Minibinder design against tick neural cell adhesion molecule L1

The target is neural cell adhesion molecule L1 from Ixodes ricinus.

Target sequence: MGGPSTPTDLKGEILDNDDFLVRWRRPGRPAGPLGGYMVSWKCPGAEEMSAITTENQLALKDLPNKGTNCTFLVKGFNLGPWDHQFVGDSAEFTFQLPERSPLSFFEDHDEDSPPPRA

Starting binder: DEEIEELKFRIDDNKGNFTFIFRPKMSKEEIIRIIRRLIRFLYKNKDDKKLARVIYFLIDYLIKKLQ

Computed backbone of the complex, before any changes:
Amino acid sequence: MGGPSTPTDLKGEILDNDDFLVRWRRPGRPAGPLGGYMVSWKCPGAEEMSAITTENQLALKDLPNKGTNCTFLVKGFNLGPWDHQFVGDSAEFTFQLPERSPLSFFEDHDEDSPPPRA
Amino acid sequence: DEEIEELKFRIDDNKGNFTFIFRPKMSKEEIIRIIRRLIRFLYKNKDDKKLARVIYFLIDYLIKKLQ
Repeated sequence: MGGPSTPTDLKGEILDNDDFLVRWRRPGRPAGPLGGYMVSWKCPGAEEMSAITTENQLALKDLPNKGTNCTFLVKGFNLGPWDHQFVGDSAEFTFQLPERSPLSFFEDHDEDSPPPRA
Repeated sequence: DEEIEELKFRIDDNKGNFTFIFRPKMSKEEIIRIIRRLIRFLYKNKDDKKLARVIYFLIDYLIKKLQ
């Protein structure tokens, strides 16, 4: 008995509240009763974060390091007999964060933020 | 038991939906505290078989991180 096949259709989008929504479809071959997913993500300059969820999506608060490519890995796990659980292979998705959050699109440069020059 | 933060668990309507986000720098002591709370949460939700199995998976995963 092995873990689930990779999740498919990994997609990301920025929500109206500036949360990042990553979503996917369940694996085509769960290889047992599907329990949920392990998600990890790494943005340059930040430590890797992880989550366990029973849903096919994850909404994350503002990710760090705007203007960088964040890499997401999603893999499923199934629930075997007893307390055996088998983790499957990861699907990978990379999303380039906007230089500024979508919430700031209307207020570009309007804030009393420091000048961008050195 | 919600001090692990309801937002991190996101247990909507108690139907087995569950999300837990790991902080990048959890100490071993913090992991142990989280495990103890998850065990209590597992016991409170033992009748929801799917949720219980997922909580058990998370506990096992965290125990392995102590190594």

All structures and effects on binding here are computational predictions, not measurements.

Round 1. R53K leaves predicted binding essentially unchanged. In binder helix 3, Arg53 rests on target Leu79 and hydrogen-bonds to the Gly80 backbone. Lysine keeps only the packing, so that bond seems dispensable here. The starting design remains the incumbent.

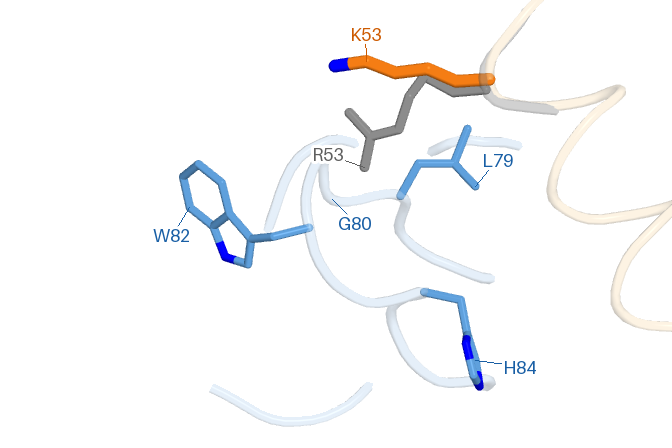
R53K near target Leu79 and Gly80, with the old side chain gray, the new one orange and target residues blue. Only one of the repeated predictions is pictured each time, with dashes for its possible hydrogen bonds; the text follows the consensus of the predictions, so the two can differ.

Round 2. K25P+K50N+R53Q+V54N ranks far lower and is dropped. No reliable complex emerges. The changes remove binder Lys25's salt bridge to target Glu47 and put a polar amide where Val54 meets target Gly35, Thr54 and Phe77; either could contribute.

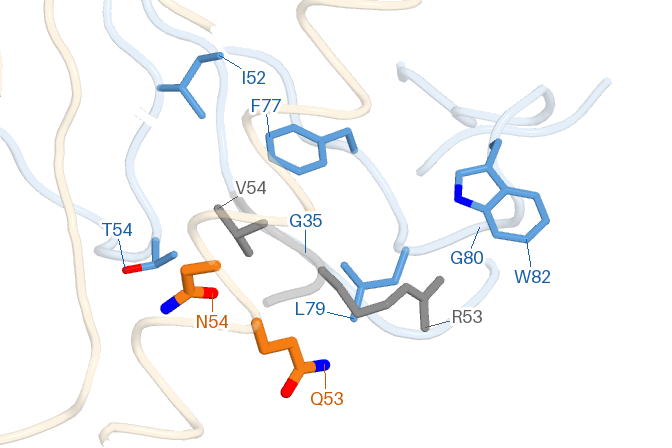
V54N and R53Q with target Gly35, Phe77 and Leu79.

Round 3. R10A+N17R+V54G+F57Y is predicted to bind worse, and the incumbent stays. Its placement is uncertain. Glycine gives up the packing of binder Val54, while tyrosine adds a hydroxyl to Phe57, which may suit the largely nonpolar patch of target Met38, Ile52, Phe77, Gln85 and Val87 poorly.

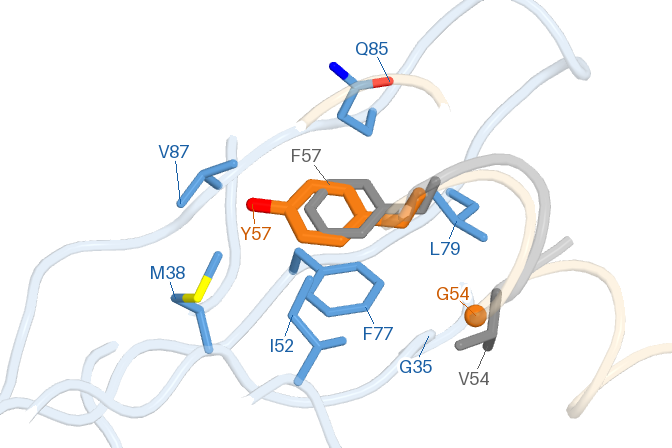
F57Y and V54G with target Met38, Ile52 and Phe77.

Round 4. T19H+F22Y+R53Y+F57W underperforms badly in silico and is discarded. Binder Thr19, in strand 2, hydrogen-bonds to target Thr53 in the incumbent. Larger rings there and at binder position 57 might crowd the interface, but there is no dependable model to check.

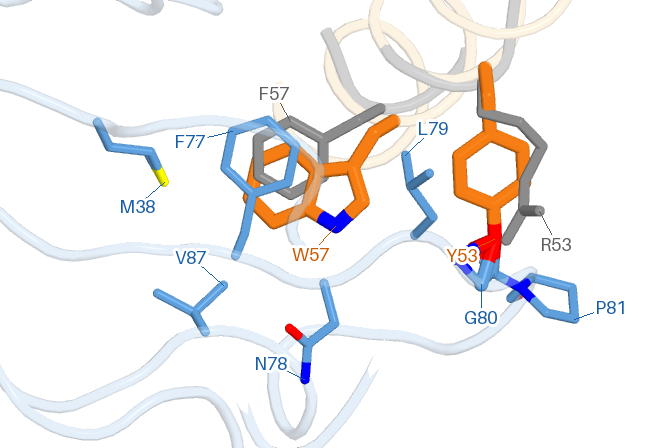
F57W and R53Y with target Met38, Phe77 and Leu79.

Round 5. With R10M+I21L+R53L+V54H, predicted binding is sharply reduced, and the incumbent stands. The binder finds no clear position. Histidine may be too bulky and polar to replace Val54 against target Gly35 and Phe77, though the accompanying changes cloud that reading.

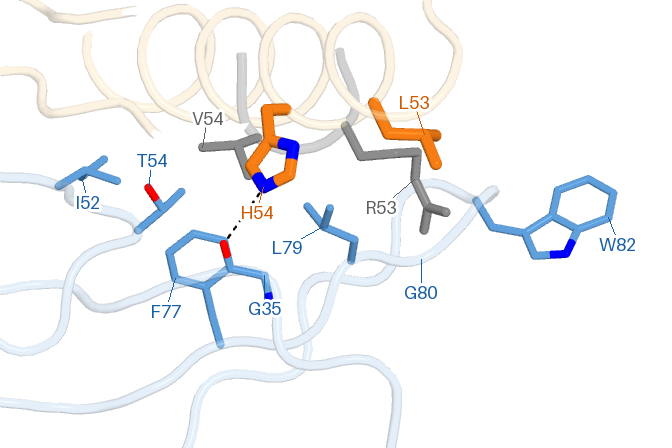
V54H and R53L with target Gly35, Phe77 and Leu79.

Round 6. Y61E is predicted to bind better and becomes the incumbent. In helix 3, Tyr61 contacts target Met38, whereas glutamate lies against both Met38 and Ile52. No salt bridge appears, so the gain may reflect the fit of a slimmer side chain.

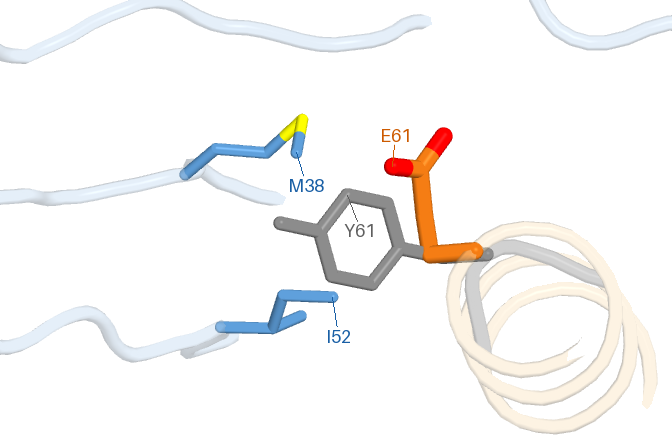
Y61E beside target Met38 and Ile52.

Round 7. R53K+F57Q weakens the modelled interaction and is set aside. Glutamine only grazes the target patch that Phe57 covers. Lysine also loses the salt bridge to target Asp83 and the bond to the His84 backbone that Arg53 makes in this incumbent. Lost aromatic packing is a plausible cause, but is not isolated.

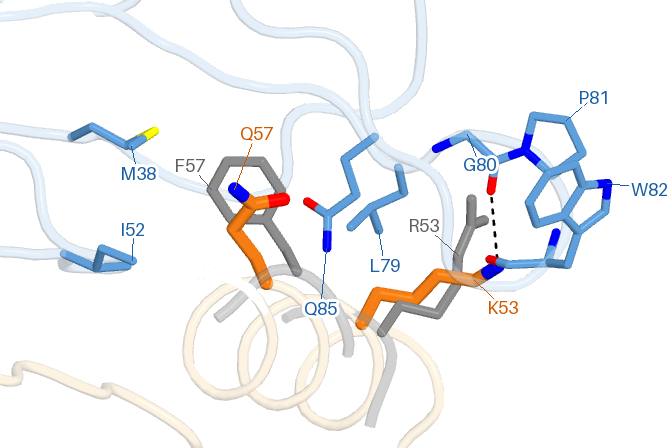
R53K and F57Q with target Met38, Ile52, Leu79 and Gln85.

Round 8. I4F+F22Y ranks level with the incumbent and is not kept. Binder position 4, in helix 1, has no stable target contact either way. In strand 2, Tyr22 retains the backbone pairing with target Ser50 and packing on Ser50 and Ala51, but leaves Ile52. Binder Pro24 picks up target Glu48.

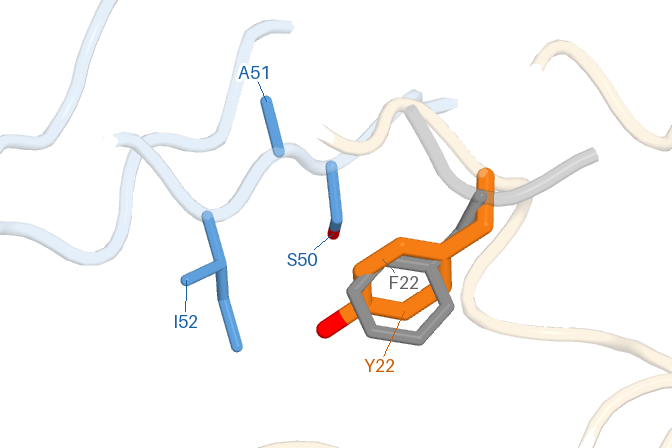
F22Y beside target Ser50, Ala51 and Ile52.

Round 9. F20T+R53K is predicted to bind far worse and is dropped. Thr20 still pairs with the backbone of target Ile52, but Lys53 keeps only its packing on target Leu79. Binder Phe57 and Leu58 lose target Val87 and Ile52, respectively. Since R53K alone is neutral in the starting design, suspicion falls on losing Phe20, whose ring may brace helix 3.

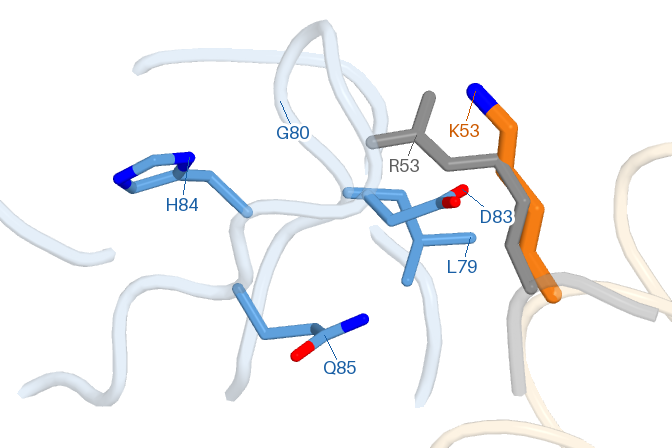
R53K with target Leu79, Gly80, Asp83 and His84.

Round 10. With P24K+L58A, the modelled interaction gets stronger, and both changes carry forward. In the loop after strand 2, Pro24 leans on target Glu47 and Met49; Lys24 instead forms a backbone hydrogen bond and a salt bridge with target Glu48. Lysine offers a backbone NH and a positive charge, both absent from proline, which may explain the gain, although Ala58 simultaneously eases away from target Ile52. Binder Lys8, Arg10 and Arg23 gain contacts with target Met49, Ala59 and Glu47, respectively.

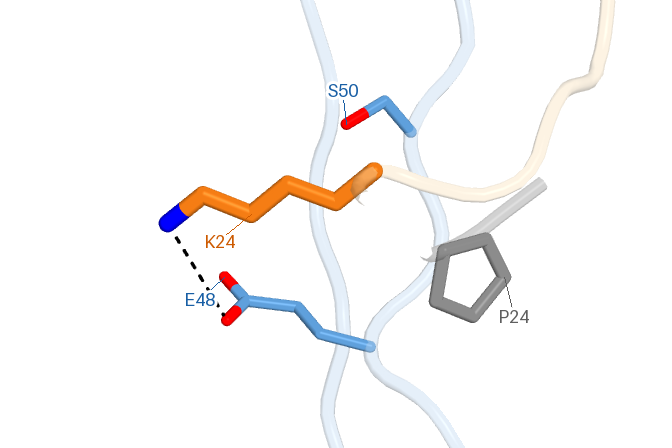
P24K near target Glu48 and Ser50, with the old binder overlaid on the new pose.

Round 11. G16Q+T19I+R23Y+K50W ranks much lower, so the incumbent holds. Ile19 loses threonine's hydrogen bond to target Thr53, Tyr23 loses the salt bridge to target Glu47, and Trp50 trades a bond to the target's Leu34 backbone for packing on Leu79. These polar losses may add up.

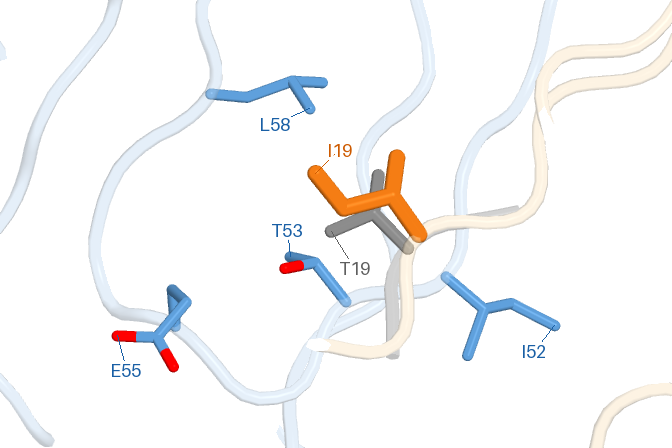
T19I with target Ile52, Thr53 and Leu58.

Round 12. R23N makes no real difference to predicted binding and is not adopted. Asparagine replaces the salt bridge to target Glu47 with a hydrogen bond and still touches Met49, suggesting that binder position 23 does not need a charge.

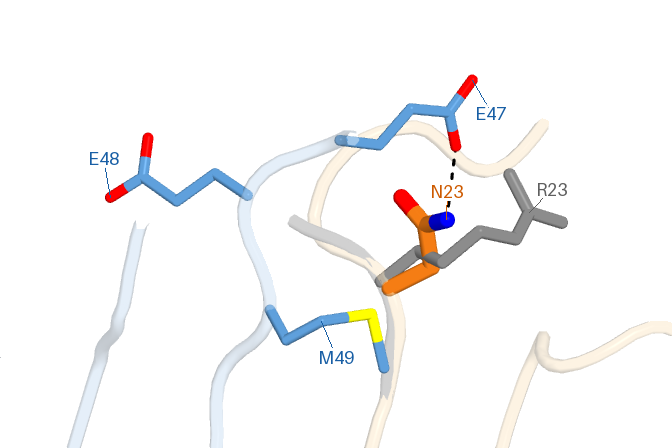
R23N beside target Glu47, Glu48 and Met49.

Round 13. N17I+I21L performs like the incumbent in silico and is left behind. Ile17 loses a hydrogen bond to target Thr54 but stays against Glu55. Leu21 keeps target Trp41 and adds Ala51. Both strand 2 changes may be tolerated, or their effects may cancel.

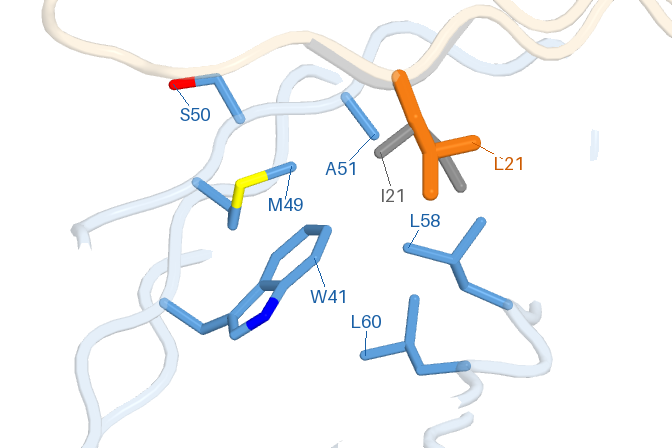
I21L with target Trp41 and Ala51.

Round 14. N17Y+F18T+F20Y+I21W greatly reduces predicted binding and is discarded. The complex cannot be modelled with confidence. In the incumbent, Phe18 and Phe20 pair through their backbones with target Thr54 and Ile52, so remaking this stretch may unsettle the strand pairing.

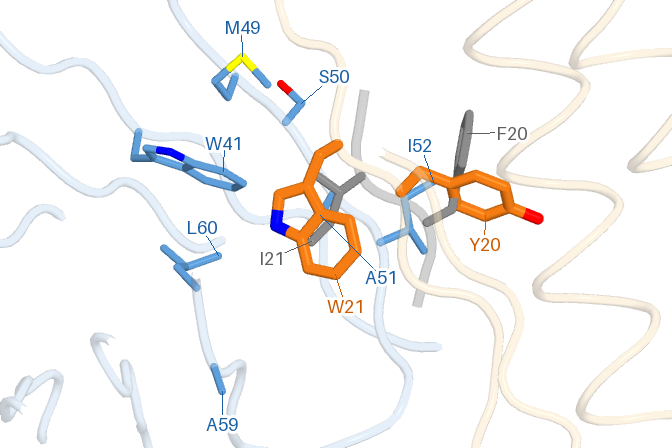
I21W and F20Y with target Trp41, Ala51 and Ile52.

Round 15. For N17Q+F18L+K50L+F57K, the modelled interaction is much weaker, and the incumbent stays. Leu18 preserves the backbone bonds, but Lys57 loses target Ile52 and Val87, and binder positions 17 and 50 lose their hydrogen bonds. A charge on the nonpolar patch is probably costly, though its share is unknown.

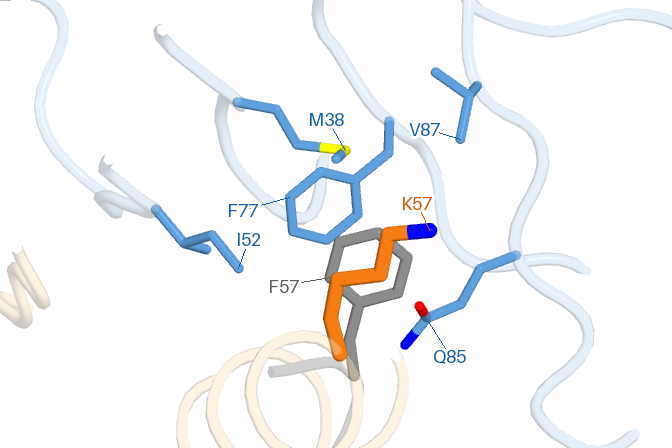
F57K with target Met38, Ile52, Phe77 and Val87.

Round 16. D13I+K15D+F22Y+R36K outperforms the incumbent in silico and replaces it. Tyr22 again gives up target Ile52, which binder Phe18 now packs against. Binder positions 13, 15 and 36 make no lasting target contact before or after, and F22Y brings no gain alongside I4F in round 8. The contacts do not clearly explain this improvement.

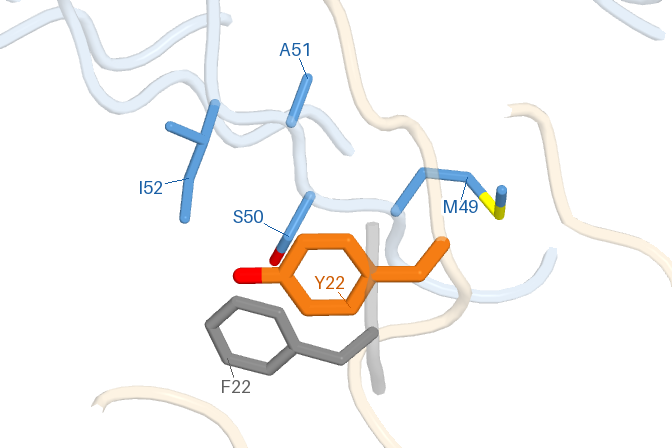
F22Y near target Ser50, Ala51 and Ile52.

Round 17. After I21L, predicted binding is about the same, and the incumbent is retained. Leucine stays on target Trp41 and exchanges target Leu58 for Ala51, while binder Tyr22 regains target Ile52. Either branched side chain appears to serve.

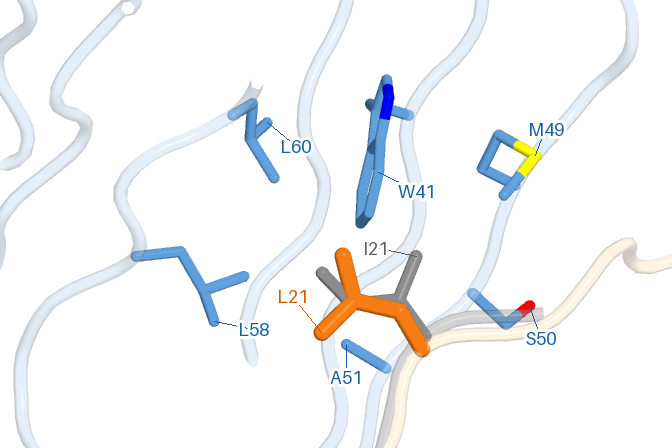
I21L with target Trp41, Ala51 and Leu58.

The best design is that of round 16, carrying D13I+K15D+F22Y+P24K+R36K+L58A+Y61E relative to the start. It is predicted to bind far better than the starting binder, with a confidently modelled interface.

Final binder: DEEIEELKFRIDINDGNFTFIYRKKMSKEEIIRIIKRLIRFLYKNKDDKKLARVIYFAIDELIKKLQ

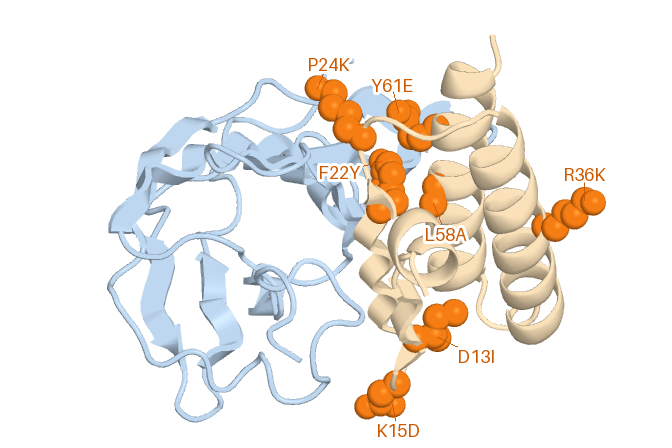
The final complex, with the target pale blue, the binder pale orange and side chains that differ from the start as orange spheres.

The predictions favor a binder that pairs a strand with the target and lays a helix over the adjoining nonpolar patch. Binder positions 18, 20, 22 and 24 make backbone bonds to target Thr54, Ile52, Ser50 and Glu48. Along this stretch, the favored designs keep phenylalanine at 18 and 20, threonine at 19 to bond with target Thr53, isoleucine or leucine at 21 against target Trp41, and phenylalanine or tyrosine at 22. Arginine or asparagine at 23 and lysine at 24 complement target Glu47 and Glu48, though Lys24 is tested only together with Ala58.

On helix 3, the models favor arginine at 53 against target Leu79, compact Val54, Phe57 on the patch around target Met38, Ile52 and Phe77, and glutamate over tyrosine at 61. They argue against polar, charged or larger residues at binder positions 54 and 57, glycine at 54, and replacing Thr19 or Phe20, although each of these warnings rests on rounds with several changes at once.